# Reading a nanobody interface on CutA

A leucine sits on a short helix near the start of CutA, a bacterial divalent-cation tolerance protein. The site around it mixes alanines, prolines and valines with a glutamine and several arginines. Here a nanobody meets that site in a series of designs. Every verdict on binding comes from a prediction, and the structures too are computed rather than measured.

The target: MQEEPVGHVVSGETPSLEAAQVVLVYVTAPTPDEGERMAQRLVEERLAACVNVVGGVASFYWWEGLVQREGEVLLLVKTRAAVLERLVARVRELSSYEVPASSALPVVGGNPEYLRWVVREVRA

The starting nanobody: QLQLVESGGGLVQAGGSLRLSCTASGSVAAAGWFRQGPGKEREFVAEISWYIPYTYYVDSVKGRFTISRDNAKNTLYLQMNSLKSEDTAVYYCAAVANDDDLNIMWGKGTRVTVSS

A model of the two together, with the target as the first chain:
């Protein structure tokens, strides 16, 4: 007879330690072709578990005194916090932008099986 | 093998403060504090990423407890202020290592007793 241990937590209040290891990184690219090439490379190199490439993005921002509107694609990069600096550096190498967007967002919870998969697929 | 040693527990009057420490013997990816009160299941208190400035707290401790880390000393802290009798529990340090192993490693626990 074995007692269920240790580490069982009260539901509804718990992000897991799995979630604390994972970040979602917001990256933009100028074209679908570049976005897809970046996504392929990041996954192949085990810097990301998964990258979603989303088209139809319109970006509005000030440049040289005028509000610009540019078409872009969005990459949603699922990766580990431990490799974030390497990921950001690699995005800079792969991007045609001089100052590519790379912004990390914490993951506060989610499907534990999915979060564990993210951790396993990324080489820290 | 990741190993965790807690310290800092004790007896304190309601309204008082304690600081818990947890020293890790290996590489840490994320860590947290859990607690188990008398007759209750172990519950989450707070967590911290070892690499980014991310912390998260259970609602009952927000504003009173602060989790922090010192990467140079490989040490996790929990500053507990404005303690209440319902904070009485054994407090456990927990962490996951930087490897492919998904196991949570646990400390032995340190007892905090809050008297009225």
């Amino acid at each position: 007879m074995q007692e269920e241990p240790v580490g069982h937590v009260v539901s509804g209040e718990t992000p897991s330690l799995e979630a604390a290891q994972v970040v979602l990184v917001y990256v933009t690219a100028p074209t679908p072709d570049e976005g897809e090439r970046m996504a392929q490379r990041l996954v192949e190199e085990r810097l990301a578990a998964c990258v979603n490439v989303v088209g139809g993005v319109a970006s509005f921002y000030w440049w040289e005194g005028l509000v610009q509107r540019e078409g872009e694609v969005l990459l949603l990069v699922k990766t580990r916090a431990a490799v974030l600096e390497r990921l950001v550096a690699r995005v800079r190498e792969l991007s045609s932008y001089e100052v590519p967007a790379s912004s990390a967002l914490p993951v506060v919870g989610g499907n534990p099986e999915y979060l564990r998969w993210v951790v396993r697929e990324v080489r820290a | 093998q990741l190993q965790l040693v807690e310290s800092g527990g004790g007896l304190v009057q309601a309204g008082g403060s304690l600081r818990l420490s947890c020293t890790a013997s290996g590489s840490v990816a994320a860590a947290g504090w859990f607690r188990q009160g008398p007759g209750k299941e172990r519950e989450f208190v707070a967590e911290i990423s070892w690499y980014i400035p991310y912390t998260y707290y259970v609602d009952s401790v927000k504003g009173r407890f602060t989790i922090s880390r010192d990467n140079a000393k490989n040490t996790l802290y929990l500053q507990m202020n404005s303690l209440k009798s319902e904070d009485t529990a054994v407090y456990y340090c927990a962490a996951v290592a930087n490897d492919d192993d998904l196991n949570i490693m646990w400390g032995k626990g340190t007892r905090v007793t809050v008297s009225s």

Numbering runs sequentially along each chain, not by an antibody scheme. Residues belong to the nanobody unless marked as the target's. Each swap is made on the best design so far and carries forward only if that design is improved.

## The target's A20 and its surroundings

When S49Y is modeled, the complex is destabilized. S49 only grazes the target's A20 and A81, and with tyrosine there the nanobody has no reliable predicted position. A large ring may not fit where the serine sits.

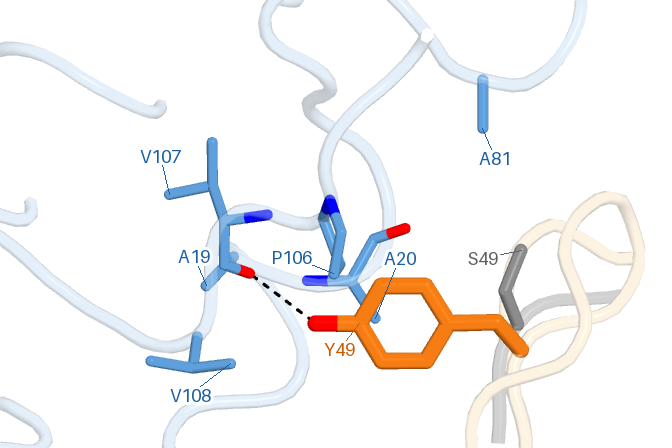
S49Y, with the old side chain gray, the new one orange and target residues, including A20, A81 and P106, blue. Each close-up shows one of several predicted models, with close polar atoms joined by dashes; only those that persist from model to model count as bonds in the text.

Relative to the starting design, Y56T with D100Y is predicted to bind worse. Y56 rests on the target's P15, and D100 forms a salt bridge with the target's R123. The pair removes both that ring and that charge, and no dependable model emerges to show which matters.

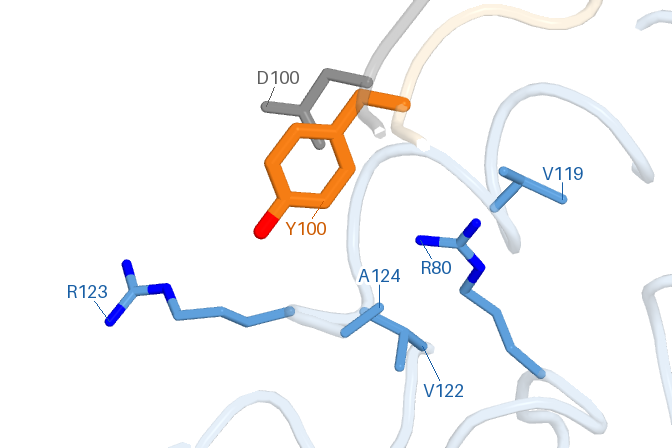
D100Y beside the target's R80, V119 and R123.

Checked in silico, Y54S looks like a wash. The tyrosine covers the target's A20, P106 and V108, while serine just brushes that proline. S49 gains a hydrogen bond to the target's A20 backbone, which may offset the smaller footprint and the lost contacts of D100 and L102 with the target's R123 and R120.

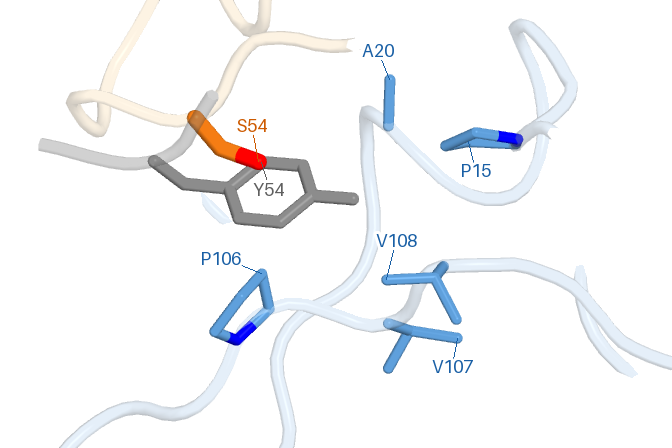
Y54S near the target's A20, P106 and V108.

For A31Q with L102Q, the predicted call is much weaker binding. A31 lightly touches the target's L17, and L102 lies along a target helix at R116, V119 and R120. Leucine suits valine and the carbon stems of arginines better than a polar amide should, but the new complex is uncertain and either swap could be responsible.

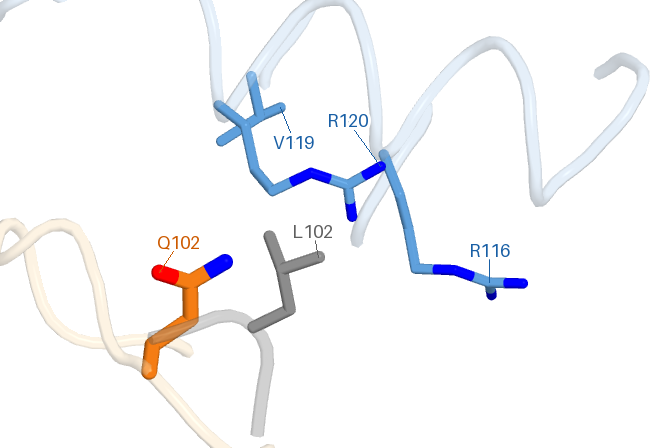
L102Q laid onto the earlier design's pose, with the target's R116, V119 and R120.

Modeling V28I with A30N destabilizes the complex and leaves its geometry unclear. V28 has no lasting target contact, whereas A30 sits against the target's A20. Asparagine may be too large or polar for that meeting of alanines, though its effect is not isolated.

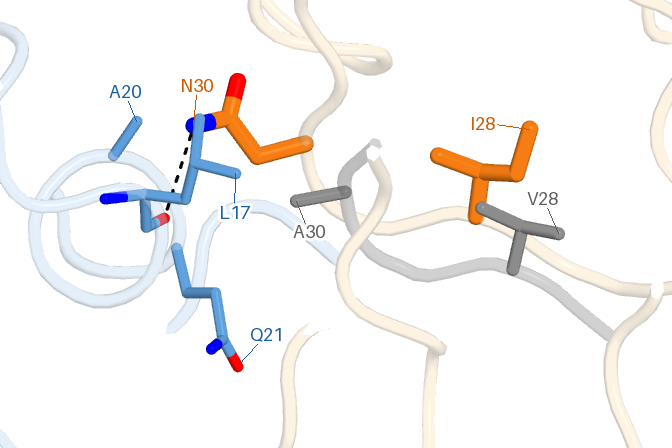
A30N and V28I with the target's L17, A20 and Q21.

Against the starting design, A31F with Y54N is expected to bind far worse. One swap adds bulk beside the target's L17, and the other takes the ring off the target's P106 and V108. With no convincing pose, crowding and lost packing both remain possible.

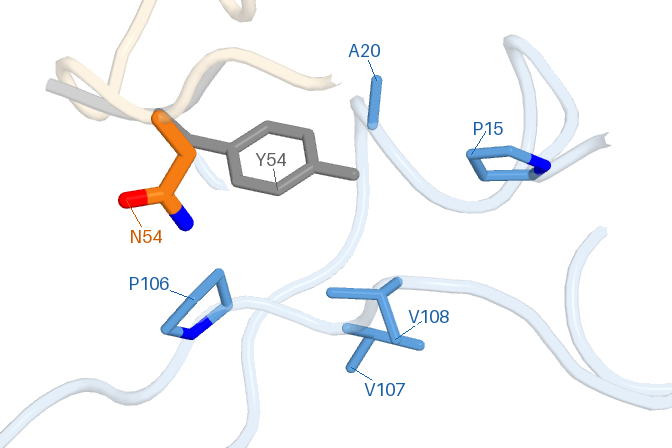
Y54N laid onto the earlier design's pose, with the target's A20, P106 and V108.

In silico, Y54M looks like a downgrade, with no settled placement on CutA. Methionine keeps a nonpolar side chain for the target's A20, P106 and V108, so greasiness alone seems insufficient here.

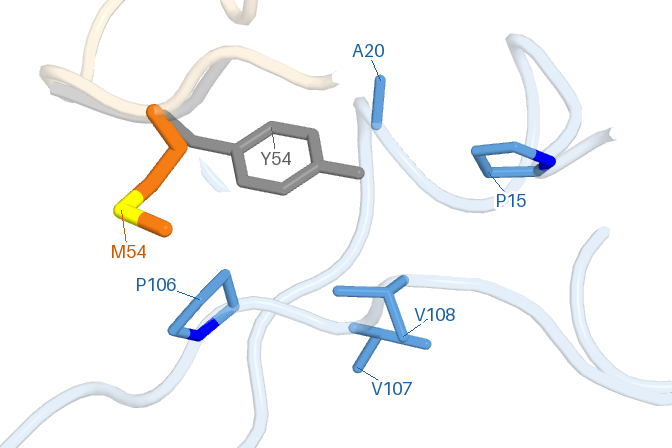
Y54M overlaid on the earlier design's pose, near the target's A20, P106 and V108.

The prediction for Y54R is reduced binding, again without a trustworthy pose. Arginine brings a charge to the nonpolar patch that tyrosine covers, where it would probably lack a partner.

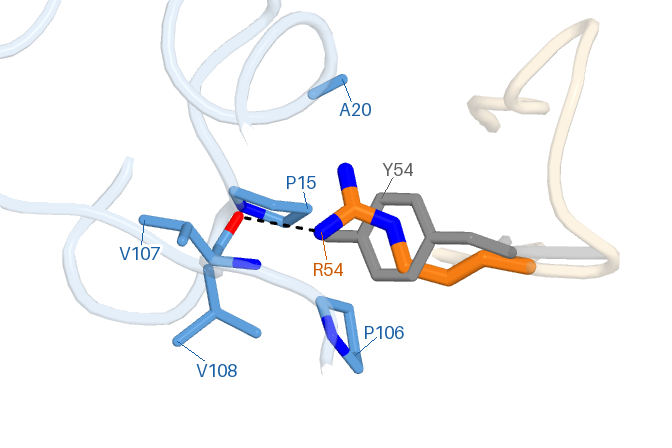
Y54R with the target's P15, A20, P106 and V108.

When G32P and Y54W are modeled together, the complex is strongly destabilized. G32 skims the target's L17, and proline would restrict its backbone, while tryptophan needs more room than tyrosine over the target's P106. The resulting structure is too uncertain to separate these explanations.

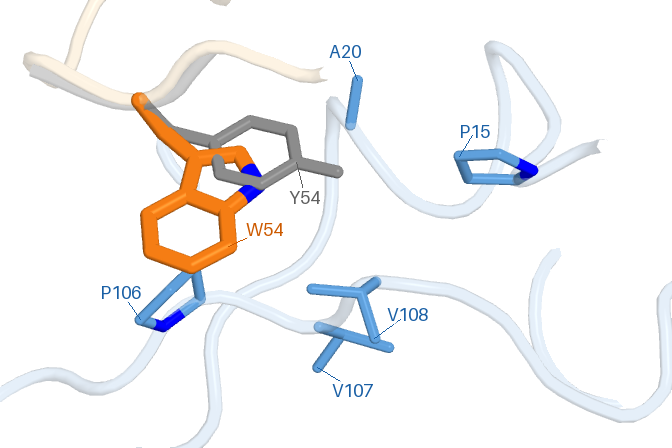
Y54W laid onto the earlier design's pose, beside the target's A20, P106 and V108.

## Along the helix bearing the target's L17

Relative to the starting design, still the best so far, G32L is predicted to bind worse. Glycine's faint contact with the target's L17 gives way to an unresolved interface. Two leucines can pack well, but there may be no room for a side chain here.

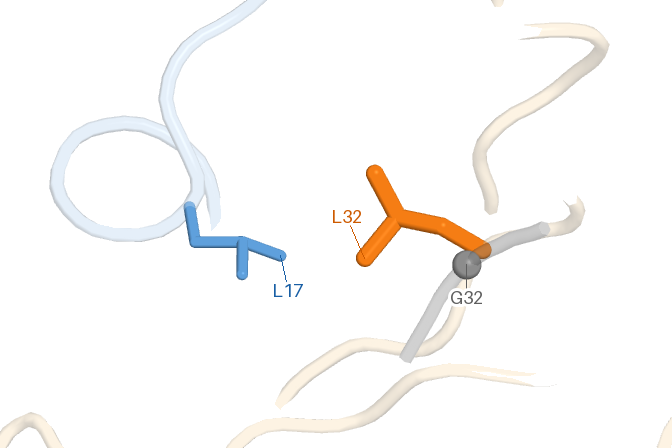
G32L beside the target's L17.

Checked computationally, A95F looks like a downgrade. A95 also only just reaches the target's L17, and phenylalanine yields no credible pose. A light contact need not mean there is a cavity to fill.

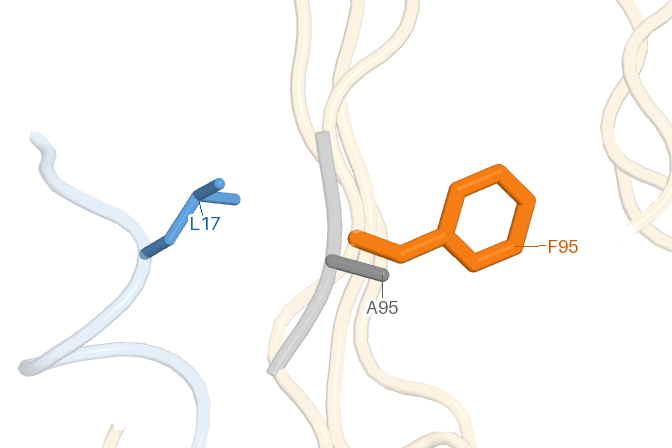
A95F beside the target's L17.

For V96M, the predicted call is little change in binding. Valine touches the target's L17 and Q21, and the longer methionine touches its L17 and E18. As with Y54S, S49 gains its hydrogen bond and D100 loses its salt bridge. The exchanges appear to balance, and valine stays.

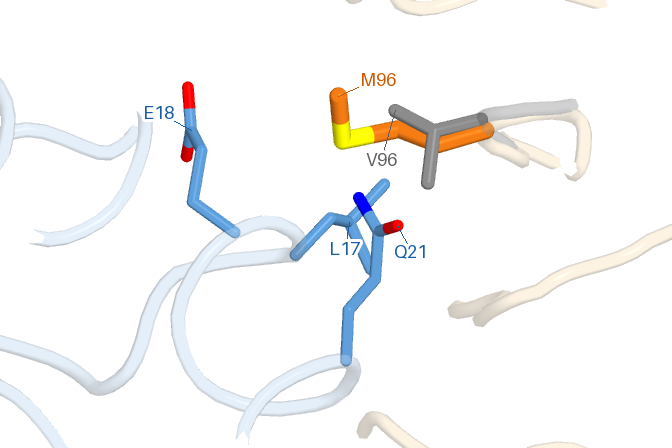
V96M with the target's L17, E18 and Q21.

When A30V and Y54F are modeled, the complex is destabilized and cannot be placed with confidence. Valine adds branching against the target's A20, and phenylalanine removes the hydroxyl from the ring lying on the target's A20, P106 and V108. Either modest change could carry the cost.

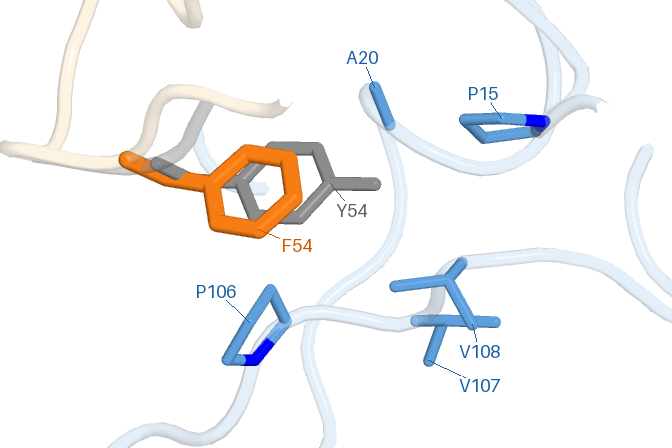
Y54F near the target's A20, P106 and V108.

## The target's Q21, R80 and the wider site

Compared with the starting design, A29E is expected to bind better. Alanine contacts only the target's Q21, while glutamate also reaches the target's A82 and forms a salt bridge with its R80. That charge pairing plausibly explains the gain, although the whole pose shifts too. F34 and W106 now meet the target's P15 in place of E47 and Y56, and F44 leaves the target's T14. E29 carries forward.

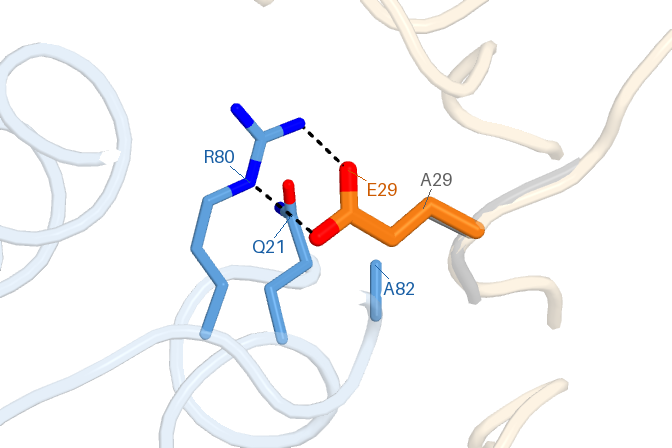
A29E with the target's Q21, R80 and A82.

Tested in silico on this new background, G32D looks like a severe downgrade, with no reliable pose. It puts a charge where glycine grazes the target's nonpolar L17. Since leucine also fares poorly, limited space may be the shared problem, with charge burial adding to it.

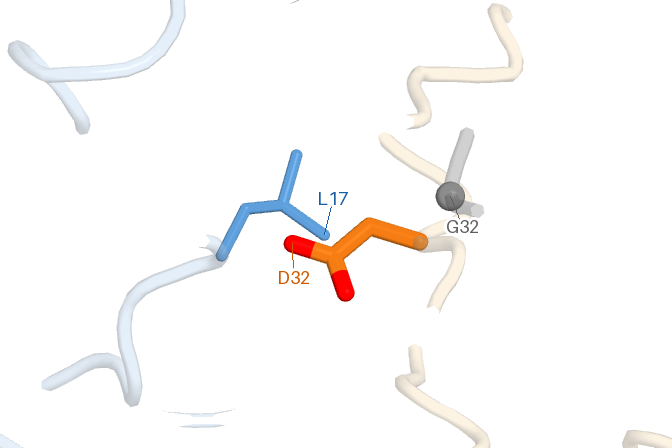
G32D beside the target's L17.

For Y54F alone, the prediction is sharply reduced binding. The ring keeps the target's P106 and V108 but loses its A20. The pose shifts, F44 takes over from W106 at the target's P15, and D100 loses its salt bridge. The hydroxyl seems important, which would fit serine's earlier tolerance, but the contacts do not explain so large a drop.

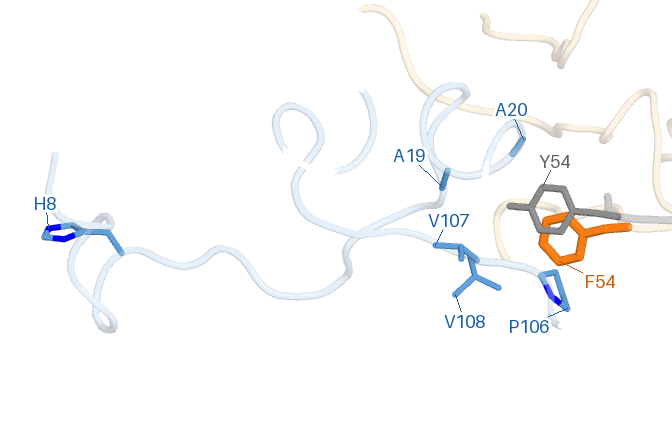
Y54F with the target's A19, A20, P106 and V108.

When Y56N and N98V are modeled on the E29 design, the complex is stabilized. Y56 has no steady partner by now, and asparagine there brushes the target's V108. N98 only skims the target's R80, A82 and A124, whereas V98 hydrogen bonds to that arginine through its backbone, perhaps because branched valine favors a suitable loop shape. E29 adds a hydrogen bond to the target's Q21, and the D100 salt bridge goes. Both swaps are kept, and neither can claim the gain alone.

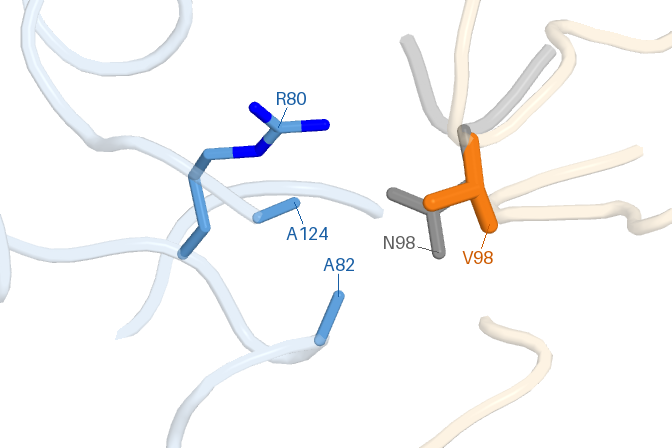
N98V with the target's R80, A82 and A124.

Relative to the best design so far, D101P is predicted to bind better. Proline keeps the backbone hydrogen bond to the target's Q21 and the contact with its V119, but rests against its R80 where aspartate made a salt bridge. A stiffer loop may repay the lost charge, especially as E29 still pairs with that arginine. Elsewhere E47 gains the target's A20, I104 leaves the target's P15, and E29 loses its new hydrogen bond. The swap is kept.

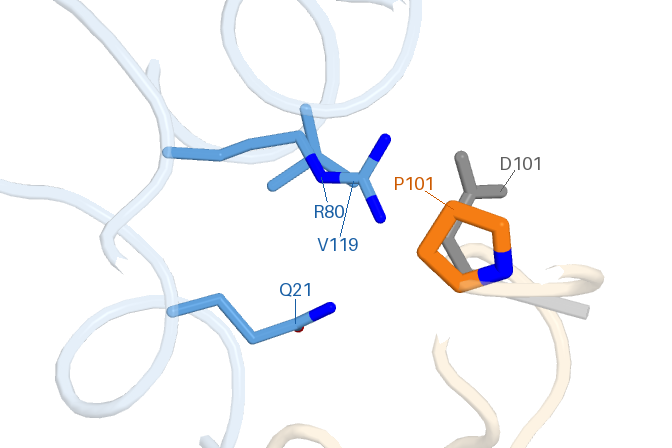
D101P with the target's Q21, R80 and V119.

## The whole interface

The best design overall carries A29E, Y56N, N98V and D101P. It has a confidently modeled interface and is predicted to bind far better than the start.

Its sequence: QLQLVESGGGLVQAGGSLRLSCTASGSVEAAGWFRQGPGKEREFVAEISWYIPYTNYVDSVKGRFTISRDNAKNTLYLQMNSLKSEDTAVYYCAAVAVDDPLNIMWGKGTRVTVSS

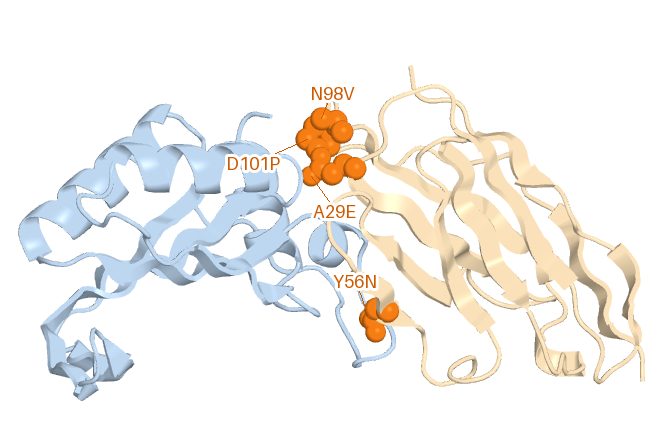
The final complex, with the target pale blue, the nanobody pale orange and side chains that differ from the start as orange spheres.

The predictions favor a binder that engages the target's Q21 and R80 in several ways: an acid at position 29, backbone hydrogen bonds from V98 and P101, and nonpolar contact from V96. Salt bridges are not equally valuable, since those from D100 and D101 both disappear in designs predicted to improve.

The rest is mostly close packing. Small A30 and S49 meet the target's A20, Y51 and I52 cover its A81, I104 touches its L17, and L102 lies along its R116 to R120 helix. Position 54 favors tyrosine over the target's P106 and V108, and serine is the only tested replacement that holds level.

The predictions argue against bulk at 49 and 95, against replacing glycine at 32, and against methionine, arginine or phenylalanine at 54. Enlarging 30 or 31 and making 102 polar also look risky, though that evidence comes only from paired swaps.